# Designing a Minibinder for the Strands and Termini of CheD

The chemotaxis protein CheD from Pseudomonadales posed a problem of mixed chemistry. Its site combined exposed strand edges, which offer backbone hydrogen bonds, with hydrophobic side chains lying among charges of both signs. A 72-residue minibinder had to cover the greasy parts without stranding the polar ones.

Target sequence: MMTALGSGIDIFLHPGEWYFGDQHTRIRTVLGSCVAVTLWHPEHRLGGMCHFMLPDNRGPAGSLNARYGTEALQLLVAEIRKHGGKAEEYEAKLFGGASMFGLGVEANSIADRNIKIAEELMQRHNLNVLARSLGGSVYRQLVFDLAEGDVWVRLGEPPEYDCCLATGGAA

Starting binder: MVRKELGDRSMRATRGDLTLRAHLDWEPVGPNTDYLLEVVIDRNGEPTVYFYRFPNRDEMLAFIDYLFDLYF

Co-folded model of the target and the binder:
């Protein structure tokens, strides 16, 4: 059965942003060295995504900031609890962490560190990882549909006609 | 006049100010994930993007054939 993706809420997630929504939500993003985590509850069709840039906050204590992986996951898990759920009830998927120009810095690159912290946070928060699309050397475009919890990836730079592009605006 | 371009990951046809594109290069990630088709309909340089999901590749391809026959 063919189904058009919904007419509800369409969110483009920029680096350092996060969003938590319901079954009428579609979340899109573009990843280079950043990592996105998708969380989805298969019974309630609630879920969210974060797009973090760096593993952890090195600055002074303050409000949580989703540009950091540790804090992005804290924000998402708090939202899960706010809706009466438990982290282990959610399906997790991990994306990104491409090494765009990895000359002699294969180990401990930003991309590699983001992948590493993402995996550690899944264990720390008792999240069940169902799938991964990590590493490599090209951009990823993502579509996350909360109606069924599906995520699709397209490799390469986003096309010019896609709004809210990470690579540029109108010419 | 109708101009068509066919490839493994995309299809395109143009007639006057109308361009229809179908992109098959979205890869499902995870178990039991449907196939995703991106359709771009561009009239007079004003593109609109549509997404459709399908339980299998054959239904996706059949819809692409139907869609191109509908417009061209």
């Amino acid at each position: 059965m063919m189904t058009a993706l919904g007419s509800g809420i369409d969110i483009f997630l920029h680096p350092g942003e996060w969003y938590f929504g319901d079954q009428h939500t579609r979340i899109r993003t573009v990843l280079g060295s950043c990592v996105a985590v998708t969380l989805w509850h298969p019974e309630h069709r609630l879920g969210g995504m974060c797009h973090f840039m760096l593993p952890d906050n090195r600055g002074p204590a303050g409000s949580l900031n989703a540009r950091y992986g540790t804090e992005a996951l804290q924000l998402l898990v708090a939202e899960i609890r706010k809706h009466g759920g438990k982290a282990e009830e959610y399906e997790a998927k991990l994306f990104g962490g491409a090494s765009m120009f990895g000359l002699g810095v294969e180990a401990n690159s930003i991309a590699d560190r983001n992948i590493k912290i993402a995996e550690e946070l899944m264990q720390r928060h008792n999240l069940n990882v169902l799938a991964r699309s990590l590493g490599g050397s090209v951009y990823r475009q993502l579509v996350f549909d909360l109606a069924e919890g599906d995520v699709w990836v397209r490799l390469g730079e986003p096309p010019e006609y896609d709004c809210c592009l990470a690579t540029g605006g109108a010419a | 006049m109708v101009r068509k371009e066919l490839g493994d990951r995309s299809m395109r046809a143009t007639r006057g100010d109308l361009t229809l594109r179908a992109h098959l290069d979205w890869e499902p990630v995870g178990p039991n994930t449907d196939y995703l088709l991106e359709v771009v309909i561009d009239r007079n340089g004003e593109p609109t993007v549509y997404f459709y999901r399908f339980p299998n590749r054959d239904e996706m391809l059949a819809f692409i054939d139907y869609l191109f026959d509908l417009y061209f």

All structures and binding effects here were computed, and only experiments could confirm them. Each mutant was built on the best design so far, called the current lead, and compared with it. Target residues are always marked as CheD's; all others belong to the binder.

## The central loop and its flanking strands

The first mutant was Val29Arg + Glu38Ala. Val29 paired its backbone with CheD's Val151 and lay against CheD's Phe95 and Val153, while Glu38 bonded to CheD's Arg154 and Tyr161. Computed binding fell sharply, and no reliable complex emerged. Either a charge in a hydrophobic spot or the loss of the carboxylate could have been responsible.

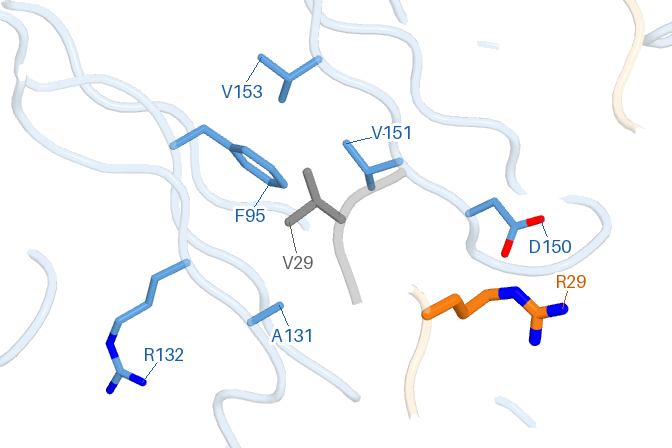
Val29Arg overlaid on the lead's pose near CheD's Phe95, Val151 and Val153, with the old side chain gray, the new one orange and target residues blue. Only one of the repeated predictions is pictured each time, with dashes for its possible hydrogen bonds; only those that persist from model to model count as bonds in the text.

In His23Tyr + Pro31Arg + Pro55Thr, the histidine had hydrogen-bonded to CheD's Tyr161, Pro31 had grazed CheD's Leu130, and Pro55 had rested on CheD's Met1. This mutant was predicted to improve binding and became the current lead. Tyr23 lay against CheD's Arg154, Arg31 formed a salt bridge with CheD's Glu91, and Thr55 hydrogen-bonded to the backbone of CheD's Met1. Unlike proline, threonine can donate hydrogen bonds, which may have helped, although no replacement was tested alone.

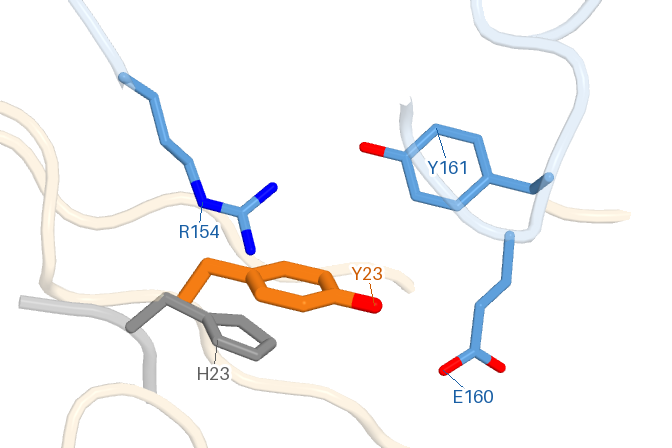
His23Tyr with CheD's Arg154, Glu160 and Tyr161.

Gly30Gln + Asp34Asn changed a glycine that brushed CheD's Lys93 and an aspartate with a backbone hydrogen bond to CheD's Trp152. It came out behind in the prediction. Gln30 bonded to CheD's Lys93 and Asn34 to CheD's Asp150, but Val29 lost its contacts with CheD's Lys93 and Val153. The new bonds apparently did not repay the disturbance to the loop.

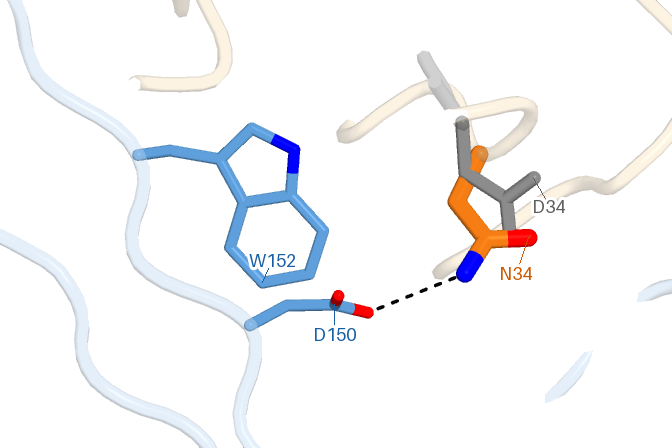
Asp34Asn beside CheD's Asp150 and Trp152.

Next came Tyr23Phe + Tyr35Phe + Glu38Lys. The tyrosines touched CheD's Arg154 and, faintly, CheD's Trp152, respectively; Glu38 bonded to CheD's Tyr161. The mutant was far inferior by the score and could not be placed with confidence. Putting a positive charge near CheD's Arg154 was a plausible cause, though the missing hydroxyls could also have mattered.

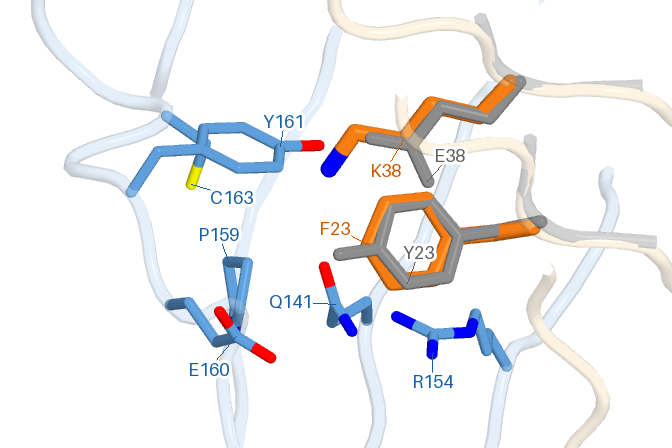
Tyr23Phe + Glu38Lys overlaid on the lead's pose near CheD's Arg154, Glu160 and Tyr161.

## Around the target's N-terminus

Asn32Thr + Glu59Leu replaced an asparagine lying against CheD's Asp150 and Trp152 and a glutamate bonded to the backbone of CheD's Met1. Computed binding went up, and both replacements were carried forward. Thr32 kept the same neighbors, while Leu59 nestled against CheD's Met1. Hydrophobic contact may have suited that methionine better than an exposed hydrogen bond.

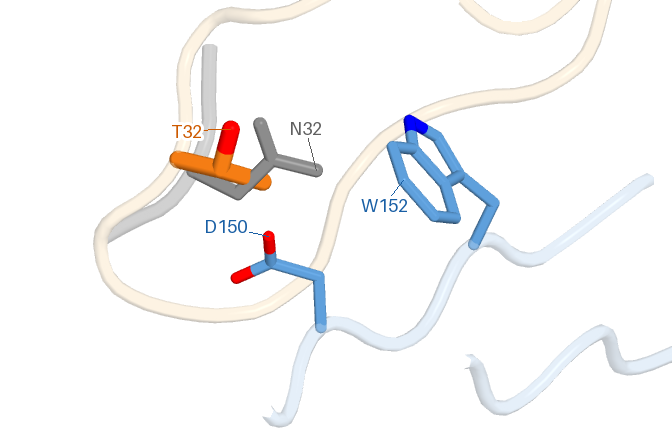
Asn32Thr with CheD's Asp150 and Trp152.

Tyr23Trp + Arg53Gly + Leu59Thr altered the contacts with CheD's Arg154 and Met1, along with an arginine that bridged CheD's Asp145 and Asp150 and touched CheD's Leu5 and Trp152. The combination was predicted to impair binding. Trp23 still met CheD's Arg154, but Gly53 kept only its backbone bond to CheD's Thr3, and Thr59 had no lasting contact. Leaving the acidic patch without its counter-charge probably contributed.

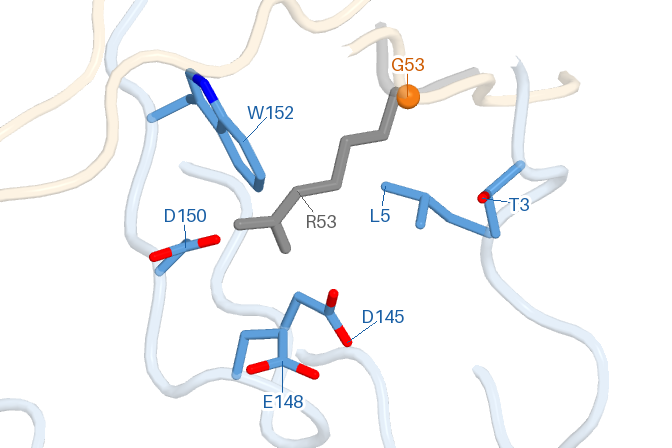
Arg53Gly among CheD's Thr3, Leu5, Asp145, Asp150 and Trp152.

Phe54Ser + Phe63Ala shrank the aromatic residues that cradled CheD's Met2. It came out far behind in the prediction, with no dependable binding arrangement. The rings probably supplied a hydrophobic seat for the methionine and may also have supported the binder's fold.

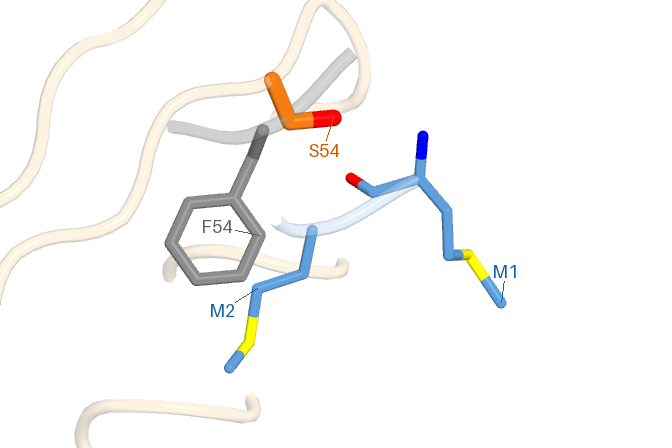
Phe54Ser overlaid on the lead's pose beside CheD's Met1 and Met2.

## The rim and the edge strand

Arg12Met + Asp42Ser changed residues that had no persistent contact with CheD at this stage. Computed binding dropped steeply, and the complex became uncertain. The contacts did not explain this; an effect on the binder's own structure was possible.

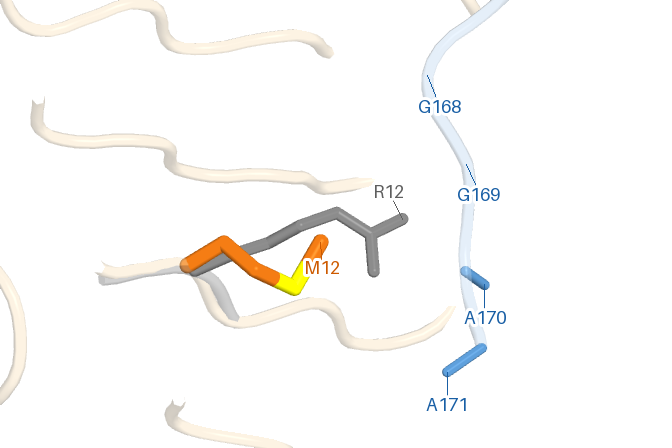
Arg12Met overlaid on the lead's pose near CheD's Gly168 through Ala171.

In Val2Thr + Asp25Glu + Tyr52Phe, the valine had no steady partner, the aspartate formed a salt bridge with CheD's Arg154, and the tyrosine touched CheD's Ala4. The mutant was inferior by the score. Those contacts all survived, leaving the decline unexplained.

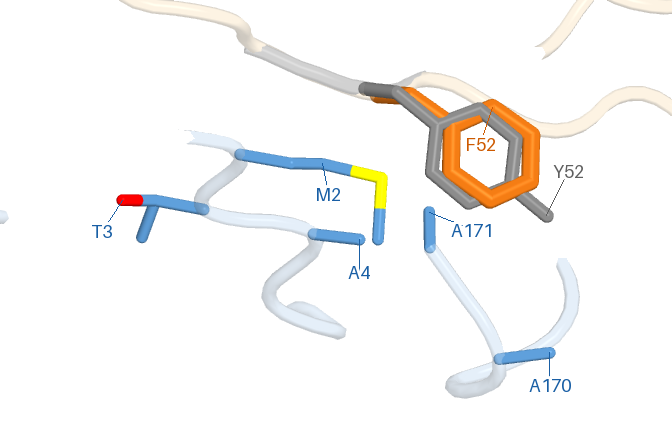
Tyr52Phe near CheD's Met2, Thr3 and Ala4.

Glu27Ala + Pro47Ala + Phe51Tyr involved backbone partners of CheD's Val153 (Glu27) and Leu5 (Phe51), plus a proline resting on CheD's Tyr161. Predicted binding was essentially unchanged, so the lead stayed. Ala47 made only glancing contact, but both backbone pairings persisted, and Tyr51 kept the ring's contacts with CheD's Leu5, Arg26, Arg28 and Val143. Position 27 seemed to contribute mainly through its backbone.

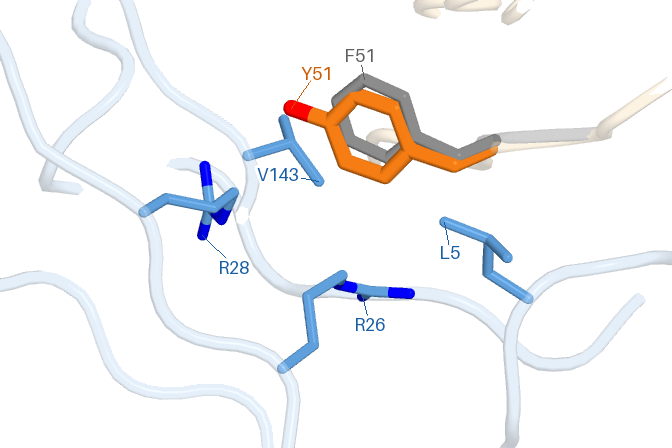
Phe51Tyr with CheD's Leu5, Arg26, Arg28 and Val143.

Glu38Asp + Phe54Leu shortened the hydrogen-bond partner of CheD's Tyr161 and removed a ring from beside CheD's Met2. It was predicted to impair binding severely and yielded no trustworthy complex. Charge and hydrophobicity were conserved, suggesting that reach or shape mattered at one or both positions.

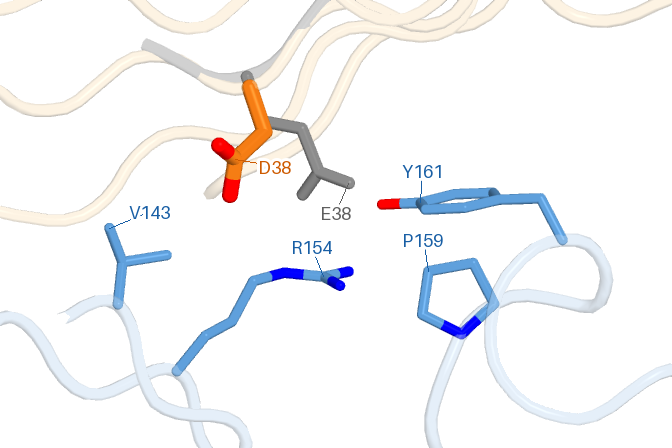
Glu38Asp overlaid on the lead's pose near CheD's Arg154 and Tyr161.

## The C-terminal tail and neighboring loops

Arg21Thr + Tyr35Pro replaced an arginine salt-bridged to CheD's Glu160 and a tyrosine that skimmed CheD's Trp152. The pair came out ahead in the prediction and became the current lead. Thr21 had no steady contact and Pro35 hardly any, so neither directly explained the gain. Proline may have stiffened the loop, and in this lead Arg12 paired with CheD's Glu160 instead.

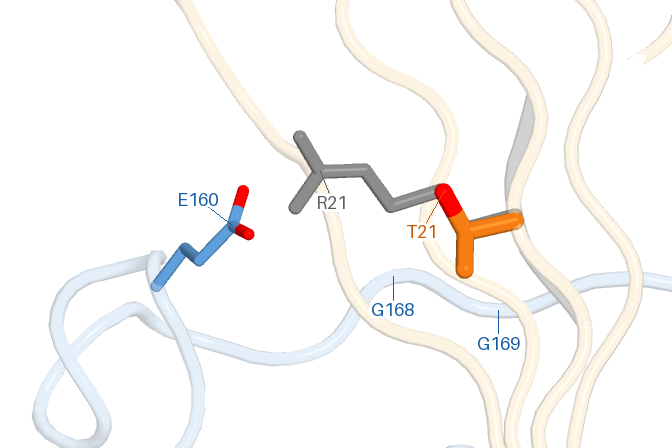
Arg21Thr near CheD's Glu160, Gly168 and Gly169.

Arg31Phe + Phe51Met changed the partner of CheD's Glu91 and the ring lying against CheD's Leu5, Arg28, Val143 and Thr167. Computed binding went down. Phe31 only grazed CheD's Leu130, Met51 no longer reached CheD's Thr167, and the bonds from Arg12 to CheD's Glu160 and Val49 to CheD's Gly168 disappeared. The lost salt bridges and a looser hold on the tail were likely costs.

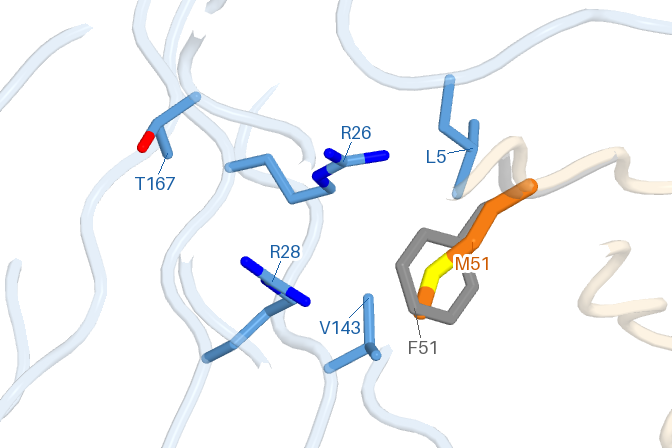
Phe51Met with CheD's Leu5, Arg28, Val143 and Thr167.

In Arg9Lys + Tyr66Ala, the arginine had bonded to the backbone of CheD's Leu155 while sitting near CheD's like-charged Arg154; the tyrosine had no regular target contact. The mutant was about level by the score and was not kept. Lys9 lost both interactions, which may have offset each other.

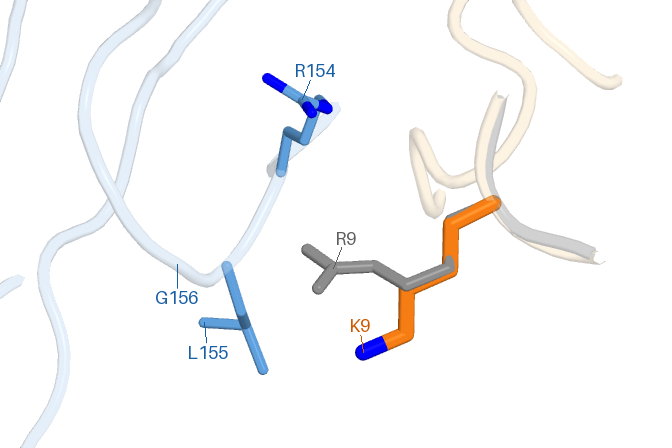
Arg9Lys near CheD's Arg154, Leu155 and Gly156.

Arg31Pro + Val49Glu again altered the partner of CheD's Glu91, together with a valine that touched CheD's Tyr161 and Thr167 and paired with CheD's Gly168. It came out behind in the prediction. Glu49 gained a salt bridge with CheD's Arg28 but gave up the valine's contacts. Pro31 could not bridge to CheD's Glu91, and Glu38 lost its bond to CheD's Tyr161. The new ion pair seemingly could not cover these losses.

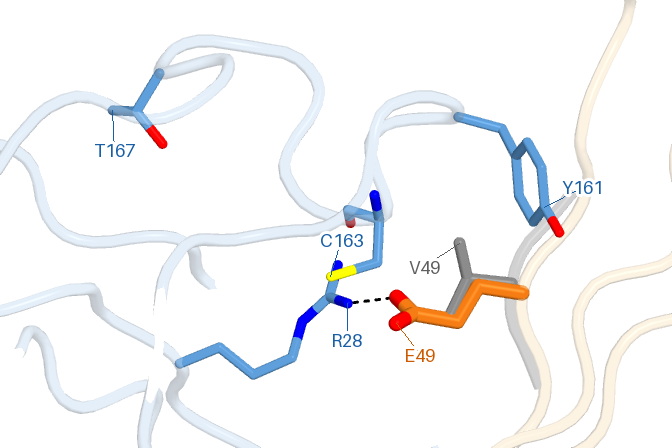
Val49Glu with CheD's Arg28, Tyr161 and Thr167.

Pro28Met + Leu36Phe + Thr55Leu enlarged a proline on CheD's Trp152, a leucine among CheD's Leu5, Val143 and Trp152, and a threonine bonded to CheD's Met1. Computed binding went down markedly. The larger residues kept their neighbors, but Leu55 lacked the hydroxyl's hydrogen bond, and the salt bridges of Arg12 and Arg31 vanished. Extra bulk may have shifted an already snug interface.

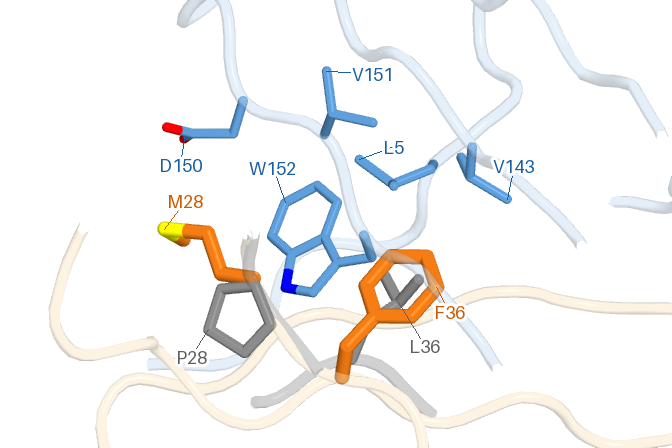
Leu36Phe + Pro28Met with CheD's Leu5, Val143, Asp150 and Trp152.

## The complete interface

The best design carried Arg21Thr + His23Tyr + Pro31Arg + Asn32Thr + Tyr35Pro + Pro55Thr + Glu59Leu. It was far superior to the start by the score, with a confidently predicted interface.

Final binder: MVRKELGDRSMRATRGDLTLTAYLDWEPVGRTTDPLLEVVIDRNGEPTVYFYRFTNRDLMLAFIDYLFDLYF

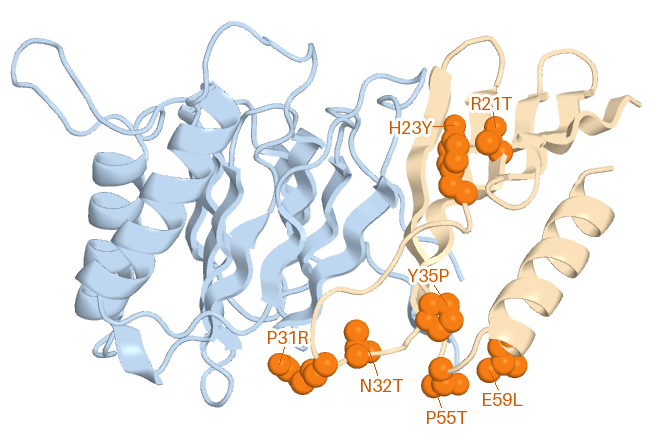
The whole final complex, with CheD pale blue, the binder pale orange and side chains that differ from the start as orange spheres.

Because replacements came in groups, the preferences at single positions remained inferences. The predictions favored backbone pairing along CheD's strand edges: binder positions 27 and 29 with CheD's Val153 and Val151, and positions 51, 53 and 55 with CheD's Leu5, Thr3 and Met1, where Thr55 added its hydroxyl.

They also favored well-fitted hydrophobic side chains. Trp26, which was never varied, joined Pro28 and Leu36 around CheD's Trp152, and Val29 covered CheD's Phe95. Phe54, Phe63 and Leu59 met CheD's N-terminal methionines, an aromatic ring at 51 covered CheD's Leu5, and Val49 held the C-terminal tail.

The preferred polar partners were Arg53 for CheD's Asp145 and Asp150, Arg31 for CheD's Glu91, Arg12 for CheD's Glu160, Asp25 for CheD's Arg154, and a full-length Glu38 for CheD's Tyr161. The predictions argued against shrinking the phenylalanines around CheD's Met2, crowding CheD's Trp152, or trading established packing and backbone bonds for a new polar contact.